# Editing a minibinder against Thermobacillus glutaredoxin

The target was a glutaredoxin from Thermobacillus.

Target sequence: MKLYTKTVCPRCLWIKSEVRRSGREVEIVDIDKEESARERLITAGVRTVPALEADGRFWTDPEAMLAKLGGGHG

Starting binder sequence: QSFFSRVSLRIKELIKERAKKDPDVKDSPETVNLVVGMAEIKIENGVGGGDNASDAVVERTAQMILDDYVAVLKQ

Predicted structure:
């Protein structure tokens, strides 16, 4: 799973803290620092951050992202 | 006075204190806005108590939120 973020982003800080508490291994990228990550979102039609990529799909709804993080429990 | 408002005021105070001890934490409007913004979302998702919560609950909630911010900052 990969989490797309921006540098100045309270919602990104929130979801980063949820990722940390989940114990899931999630790659975190900052689209203000990684142009390829920004291009990936543009190509996918994703217009907001935070965005969670899993299995070739993107999740931007807070409840959906929390569910993906919790689903790894099992 | 709402639970969020009470927690937000406490967070601002705690940031001032933390910045004296931790060079990675800045006492700035930008930091306050980030941590308070994160707090609003956590409270909307059920963290902490209601408007009738004790000062002890407000304190623990504010401390926990600031600790989470610092943990993310240092990752």
């Amino acid at each position: 799973m990969k989490l797309y973020t921006k540098t100045v982003c309270p919602r990104c800080l929130w979801i980063k803290s949820e990722v940390r508490r989940s114990g899931r291994e999630v790659e975190i990228v900052d689209i203000d620092k990684e142009e390829s990550a920004r291009e990936r979102l543009i190509t996918a039609g994703v217009r907001t951050v935070p965005a969670l990529e899993a299995d070739g799909r993107f999740w931007t709804d807070p409840e959906a992202m929390l569910a993906k993080l919790g689903g790894g429990h099992g | 006075q709402s639970f969020f408002s009470r927690v937000s005021l406490r967070i601002k105070e705690l940031i001032k204190e933390r910045a004296k001890k931790d060079p990675d934490v800045k006492d700035s409007p930008e930091t306050v806005n980030l941590v308070v913004g994160m707090a609003e979302i956590k409270i909307e998702n059920g963290v902490g108590g209601g408007d009738n919560a004790s000062d002890a609950v407000v304190e623990r909630t504010a401390q926990m939120i600031l600790d989470d911010y610092v943990a993310v900052l240092k990752q």

All structures and effects on binding described here were computed predictions, not measurements.

## Helix 2 and the target's Trp14

The first step changed Lys42 to Arg in helix 2 of the starting binder, which served as the template. Lys42 lay against the target's Trp14, hydrogen-bonded to Ser17 and formed a salt bridge with Glu18, but sat near the like-charged Arg21. The variant looked like a worse binder than the template in the prediction. No reliable pose emerged, perhaps because arginine kept the repulsive charge while adding bulk.

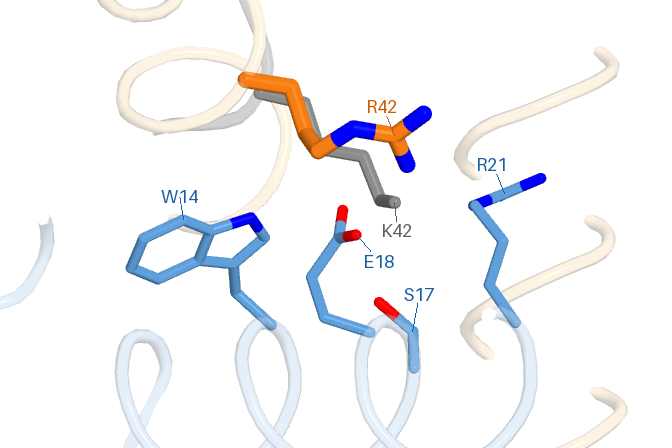
Lys42 to Arg, with the old side chain gray, the new one orange, and the target's Trp14, Ser17, Glu18 and Arg21 blue. Throughout, dashed lines are the polar contacts of just the one model drawn; the description keeps to bonds found in a majority of the models.

Step 2 changed Gly37 to Tyr, Met38 to Arg and Ile41 to Leu, all in helix 2. Gly37 grazed the target's Pro10, Met38 rested on Leu13 and Trp14, and Ile41 met Arg11 and Trp14. The predicted effect on binding was strongly unfavorable, and the complex was uncertain. A charge against hydrophobic residues was a plausible cause, though the edits could not be separated.

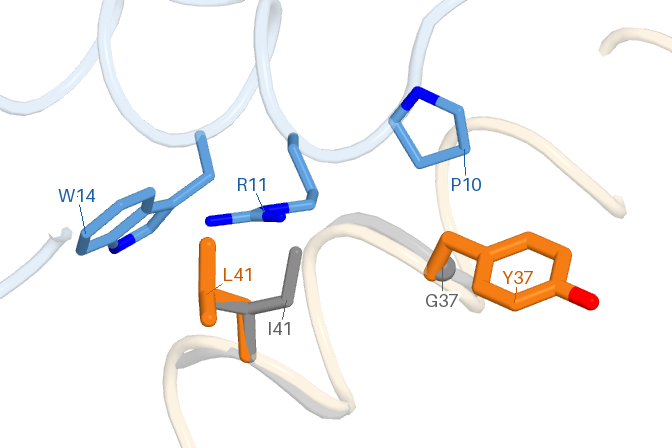
Ile41 to Leu and Gly37 to Tyr, overlaid on the template's pose by the target's Pro10, Arg11 and Trp14.

Step 3 stayed in helix 2 with Leu34 to Ala, Ile41 to Arg and Asn45 to Arg. Leu34 covered the target's Val8, Cys9, Pro10 and Leu13, Ile41 met Arg11 and Trp14, and Asn45 brushed Trp14 and Leu66. Together the edits strongly disfavored modelled binding, leaving no dependable contacts. Lost hydrophobic surface and added positive charge near the target's Arg11 may both have contributed.

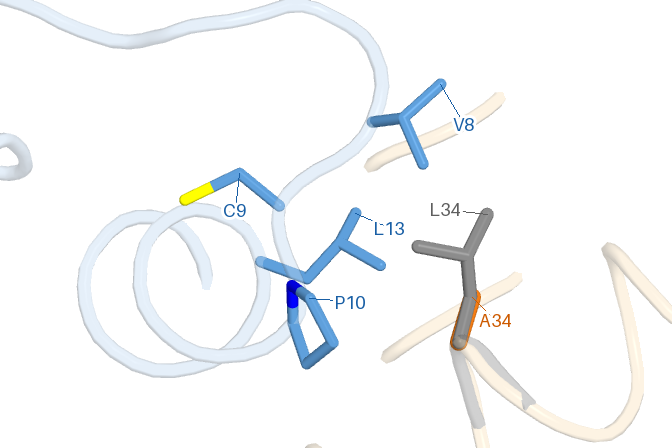
Leu34 to Ala, overlaid on the template's pose by the target's Val8, Cys9, Pro10 and Leu13.

## Contacts from the target's Val8 to Arg21

Step 4 changed Ala71 to Val in helix 3, where the alanine lay against the target's Arg20. Checked computationally, it looked like a downgrade. The pose was uncertain, and the old contact did not explain why.

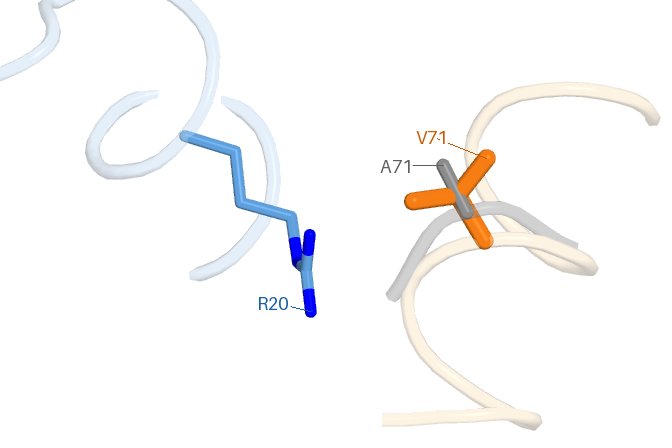
Ala71 to Val beside the target's Arg20.

Step 5 changed Leu34 to Ile, at the binder's contact with the target's Val8, Cys9, Pro10 and Leu13. The edit was predicted to be highly detrimental to binding, with no trustworthy placement. Isoleucine matches leucine in size and hydrophobicity but branches nearer the backbone, so shape probably mattered here.

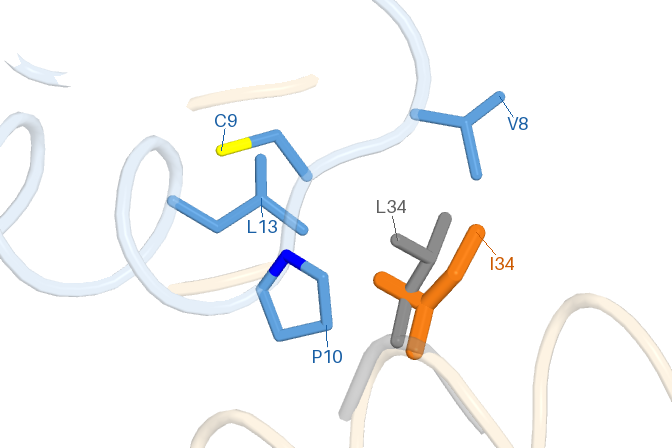
Leu34 to Ile beside the target's Val8, Cys9, Pro10 and Leu13.

Step 6 changed Lys42 to Leu, replacing the partner of the target's Trp14, Ser17 and Glu18. This rendered the binder much less potent in the prediction and left its position unresolved. Removing the charge near the target's Arg21 was evidently not enough. The shorter, branched leucine may have fitted too poorly to repay the lost polar bonds.

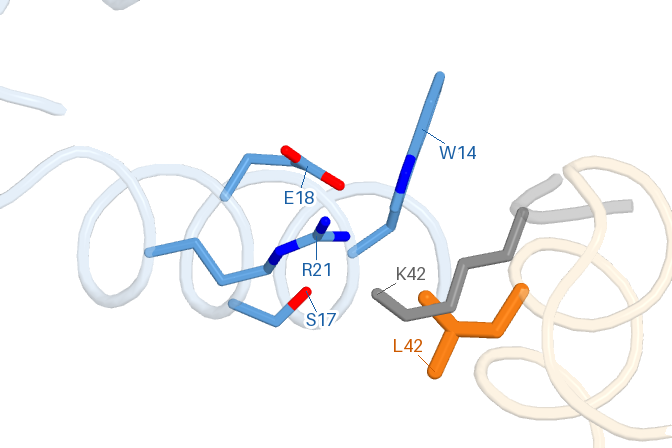
Lys42 to Leu beside the target's Trp14, Ser17, Glu18 and Arg21.

Step 7 changed Leu34 to Arg, again over the target's Val8, Cys9, Pro10 and Leu13. The modelled variant looked like a worse binder than the template and had no settled pose. Arginine probably matched this nonpolar patch less well than leucine, though the contacts did not explain why it cost less than isoleucine.

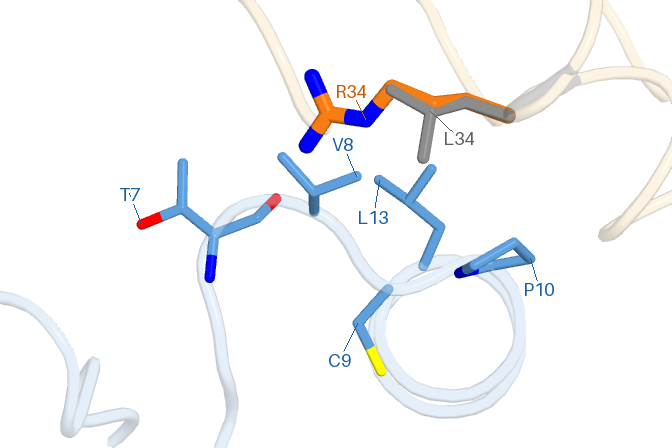
Leu34 to Arg, overlaid on the template's pose by the target's Thr7, Val8, Cys9, Pro10 and Leu13.

Step 8 combined Met38 to Trp, Ile41 to Val and Asp68 to Ala. Met38 and Ile41 shared the target's Trp14, while Asp68, in helix 3, formed a salt bridge with its Arg21. The computed effect on binding was strongly unfavorable, and no new contacts could be trusted. A very large ring, a shortened side chain and a missing salt bridge were all possible causes.

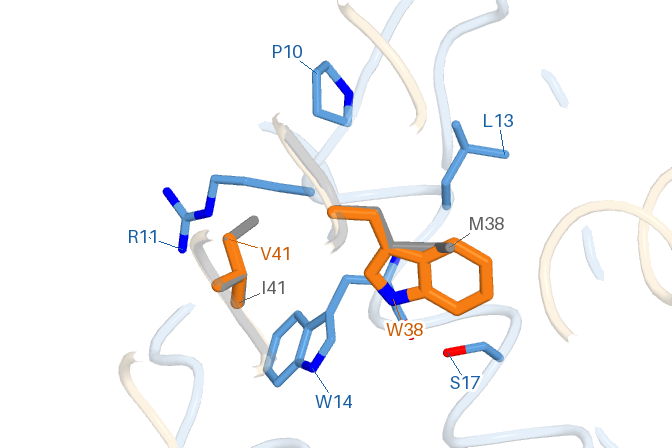
Met38 to Trp and Ile41 to Val, overlaid on the template's pose by the target's Pro10, Arg11, Leu13, Trp14 and Ser17.

Step 9 changed Lys42 to Tyr and, in helix 3, Tyr69 to Glu and Val72 to Leu. Lys42 engaged the target's Trp14, Ser17 and Glu18, Tyr69 leaned on Leu13, and Val72 on Lys16 and Ser17. The set strongly disfavored predicted binding and gave no credible complex. Glutamate may have been a poor neighbor for the target's Leu13, but no edit was tested alone.

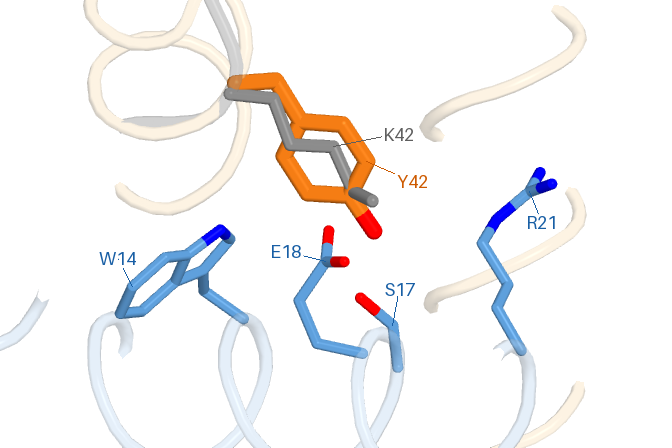
Lys42 to Tyr, overlaid on the template's pose by the target's Trp14, Ser17, Glu18 and Arg21.

## Helix 3 and the patch around the target's Leu13

Step 10 changed Val72 to Asn, where the valine sat against the target's Lys16 and Ser17. Checked computationally, it looked like a large downgrade, with the binder's placement in doubt. Asparagine is polar and a weak helix former, so it may have offered poorer packing.

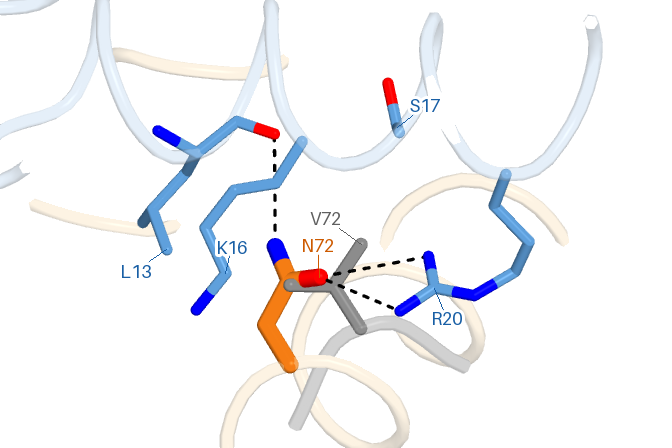
Val72 to Asn beside the target's Leu13, Lys16, Ser17 and Arg20.

Step 11 made Leu34 to Val, Met38 to Arg and, in helix 3, Met64 to Gln. Leu34 and Met38 covered the hydrophobic patch around the target's Leu13, while Met64 only skimmed its Arg21. The combination was predicted to be highly detrimental to binding, and no firm pose appeared. Valine branches like isoleucine, and arginine again brought charge to the patch, so either could have contributed.

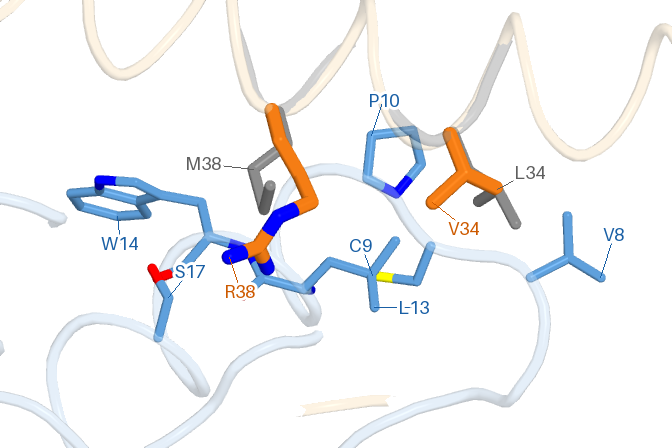
Leu34 to Val and Met38 to Arg, overlaid on the template's pose by the target's Val8, Cys9, Pro10, Leu13, Trp14 and Ser17.

Step 12 changed Asp68 to Ser, at the salt bridge with the target's Arg21. This rendered the binder far less potent in the prediction, without a reliable interface. Serine cannot form that bridge, which suggested that this template depended on the charge pair.

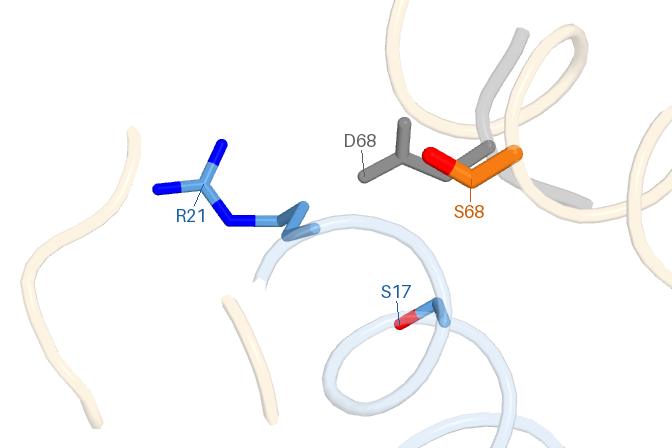
Asp68 to Ser beside the target's Ser17 and Arg21.

Step 13 changed Ala71 to Ser, against the target's Arg20. The modelled variant looked like a much worse binder than the template, and its pose was unclear. Serine and valine both favor helices less than alanine, a possible common cause that the contacts could not confirm.

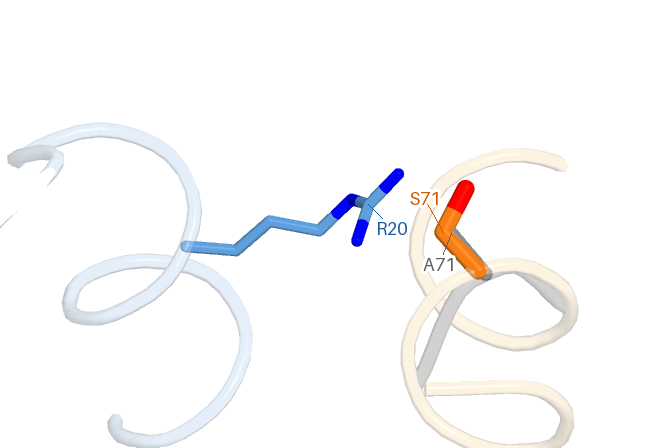
Ala71 to Ser beside the target's Arg20.

Step 14 combined Leu34 to Asn, Tyr69 to Phe and Ala71 to Glu. Leu34 and Tyr69 both touched the target's Leu13, and Ala71 its Arg20. The computed effect on binding was strongly unfavorable, with no dependable geometry. Losing Leu34 was a likely contributor, given the earlier single edits there. The starting design remained the template.

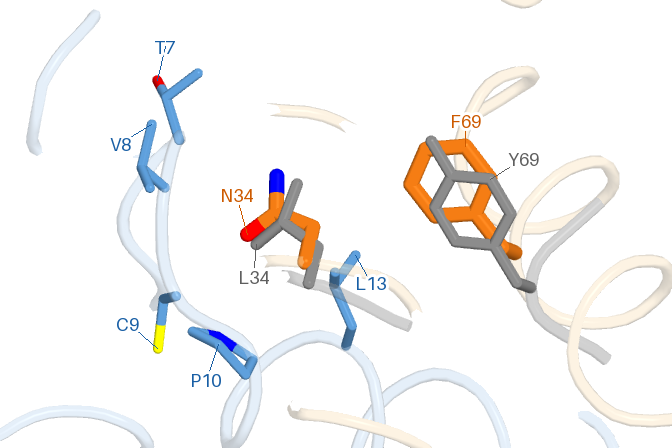
Leu34 to Asn and Tyr69 to Phe beside the target's Thr7, Val8, Cys9, Pro10 and Leu13.

## Around the target's Trp14 and Ser17

Step 15 changed Lys42 to Met, replacing the residue that touched the target's Trp14, bonded to Ser17 and Glu18, and lay near Arg21. The edit favored predicted binding and was carried into the template. Met42 kept the Trp14 contact without the polar bonds or the charge clash, and the binder's Asn45 now also rested on Trp14. Methionine probably suited the site by being both neutral and slender: arginine was charged, leucine branched and tyrosine bulky.

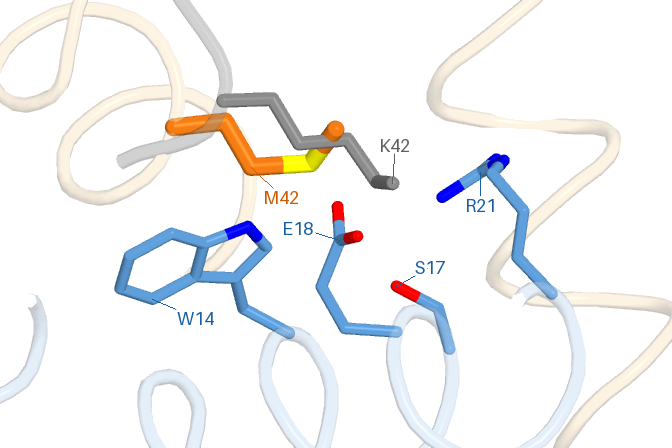
Lys42 to Met beside the target's Trp14, Ser17, Glu18 and Arg21.

Step 16 added Met38 to Phe, Ala71 to Val and Leu73 to Met. Met38 lay on the target's Leu13 and Trp14, Ala71 met Arg20, and Leu73, in helix 3, had no consistent target contact. Checked computationally, the set looked like a large upgrade, and all three edits were kept.

Phe38 retained the target's Leu13 and Trp14 and reached Ser17, Val71 stayed on Arg20, and Met73 lightly brushed Leu13. The binder's Val72 gained a contact with Leu13, and both Val72 and Gln75 made backbone hydrogen bonds to the target's Lys16, while Asp68 lost a contact with Ser17. The phenyl ring may have filled the hydrophobic patch more fully, but no edit could be credited individually. Ala71 to Val had been unfavorable alone, so it was either helped or outweighed by the other changes.

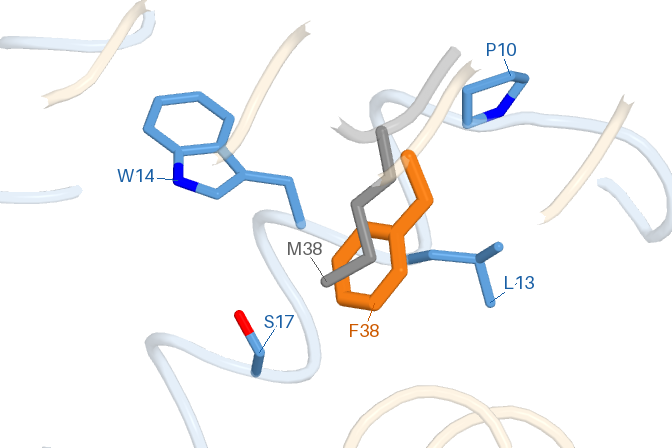
Met38 to Phe beside the target's Pro10, Leu13, Trp14 and Ser17.

## What the predictions favored

The best design carried Met38 to Phe, Lys42 to Met, Ala71 to Val and Leu73 to Met. It was predicted to bind far better than the start, with a confidently modelled interface.

Final binder sequence: QSFFSRVSLRIKELIKERAKKDPDVKDSPETVNLVVGFAEIMIENGVGGGDNASDAVVERTAQMILDDYVVVMKQ

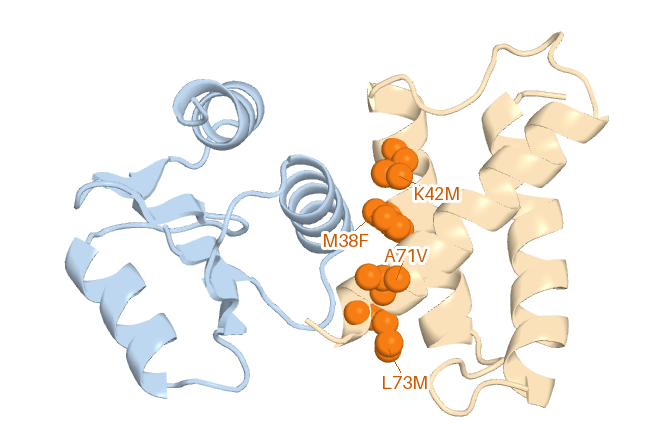
The final complex, with the target pale blue, the binder pale orange and the side chains that differ from the start as orange spheres.

The predictions favored hydrophobic cover over the target's Pro10, Leu13 and Trp14. Binder helix 2 supplied it through Leu34, whose exact shape seemed important, the aromatic Phe38, and Ile41, with Asn45 also on Trp14. Position 42 did best with neutral, unbranched methionine, although it was not among the final design's main contacts.

In and just beyond binder helix 3, the favored arrangement put Tyr69 on the target's Leu13, a small nonpolar residue at 71 against Arg20, Val72 on Leu13, Lys16 and Ser17, and Gln75 on Ile28, with backbone hydrogen bonds to Lys16. Asp68 appeared worth keeping, though its salt bridge was not prominent in the final interface.

The predictions argued against replacing Leu34, against arginine or leucine at 42, and against serine at 68 or 71 and asparagine at 72. Charged residues at 38, 41 and 69 also looked unpromising, but were tested only alongside other edits.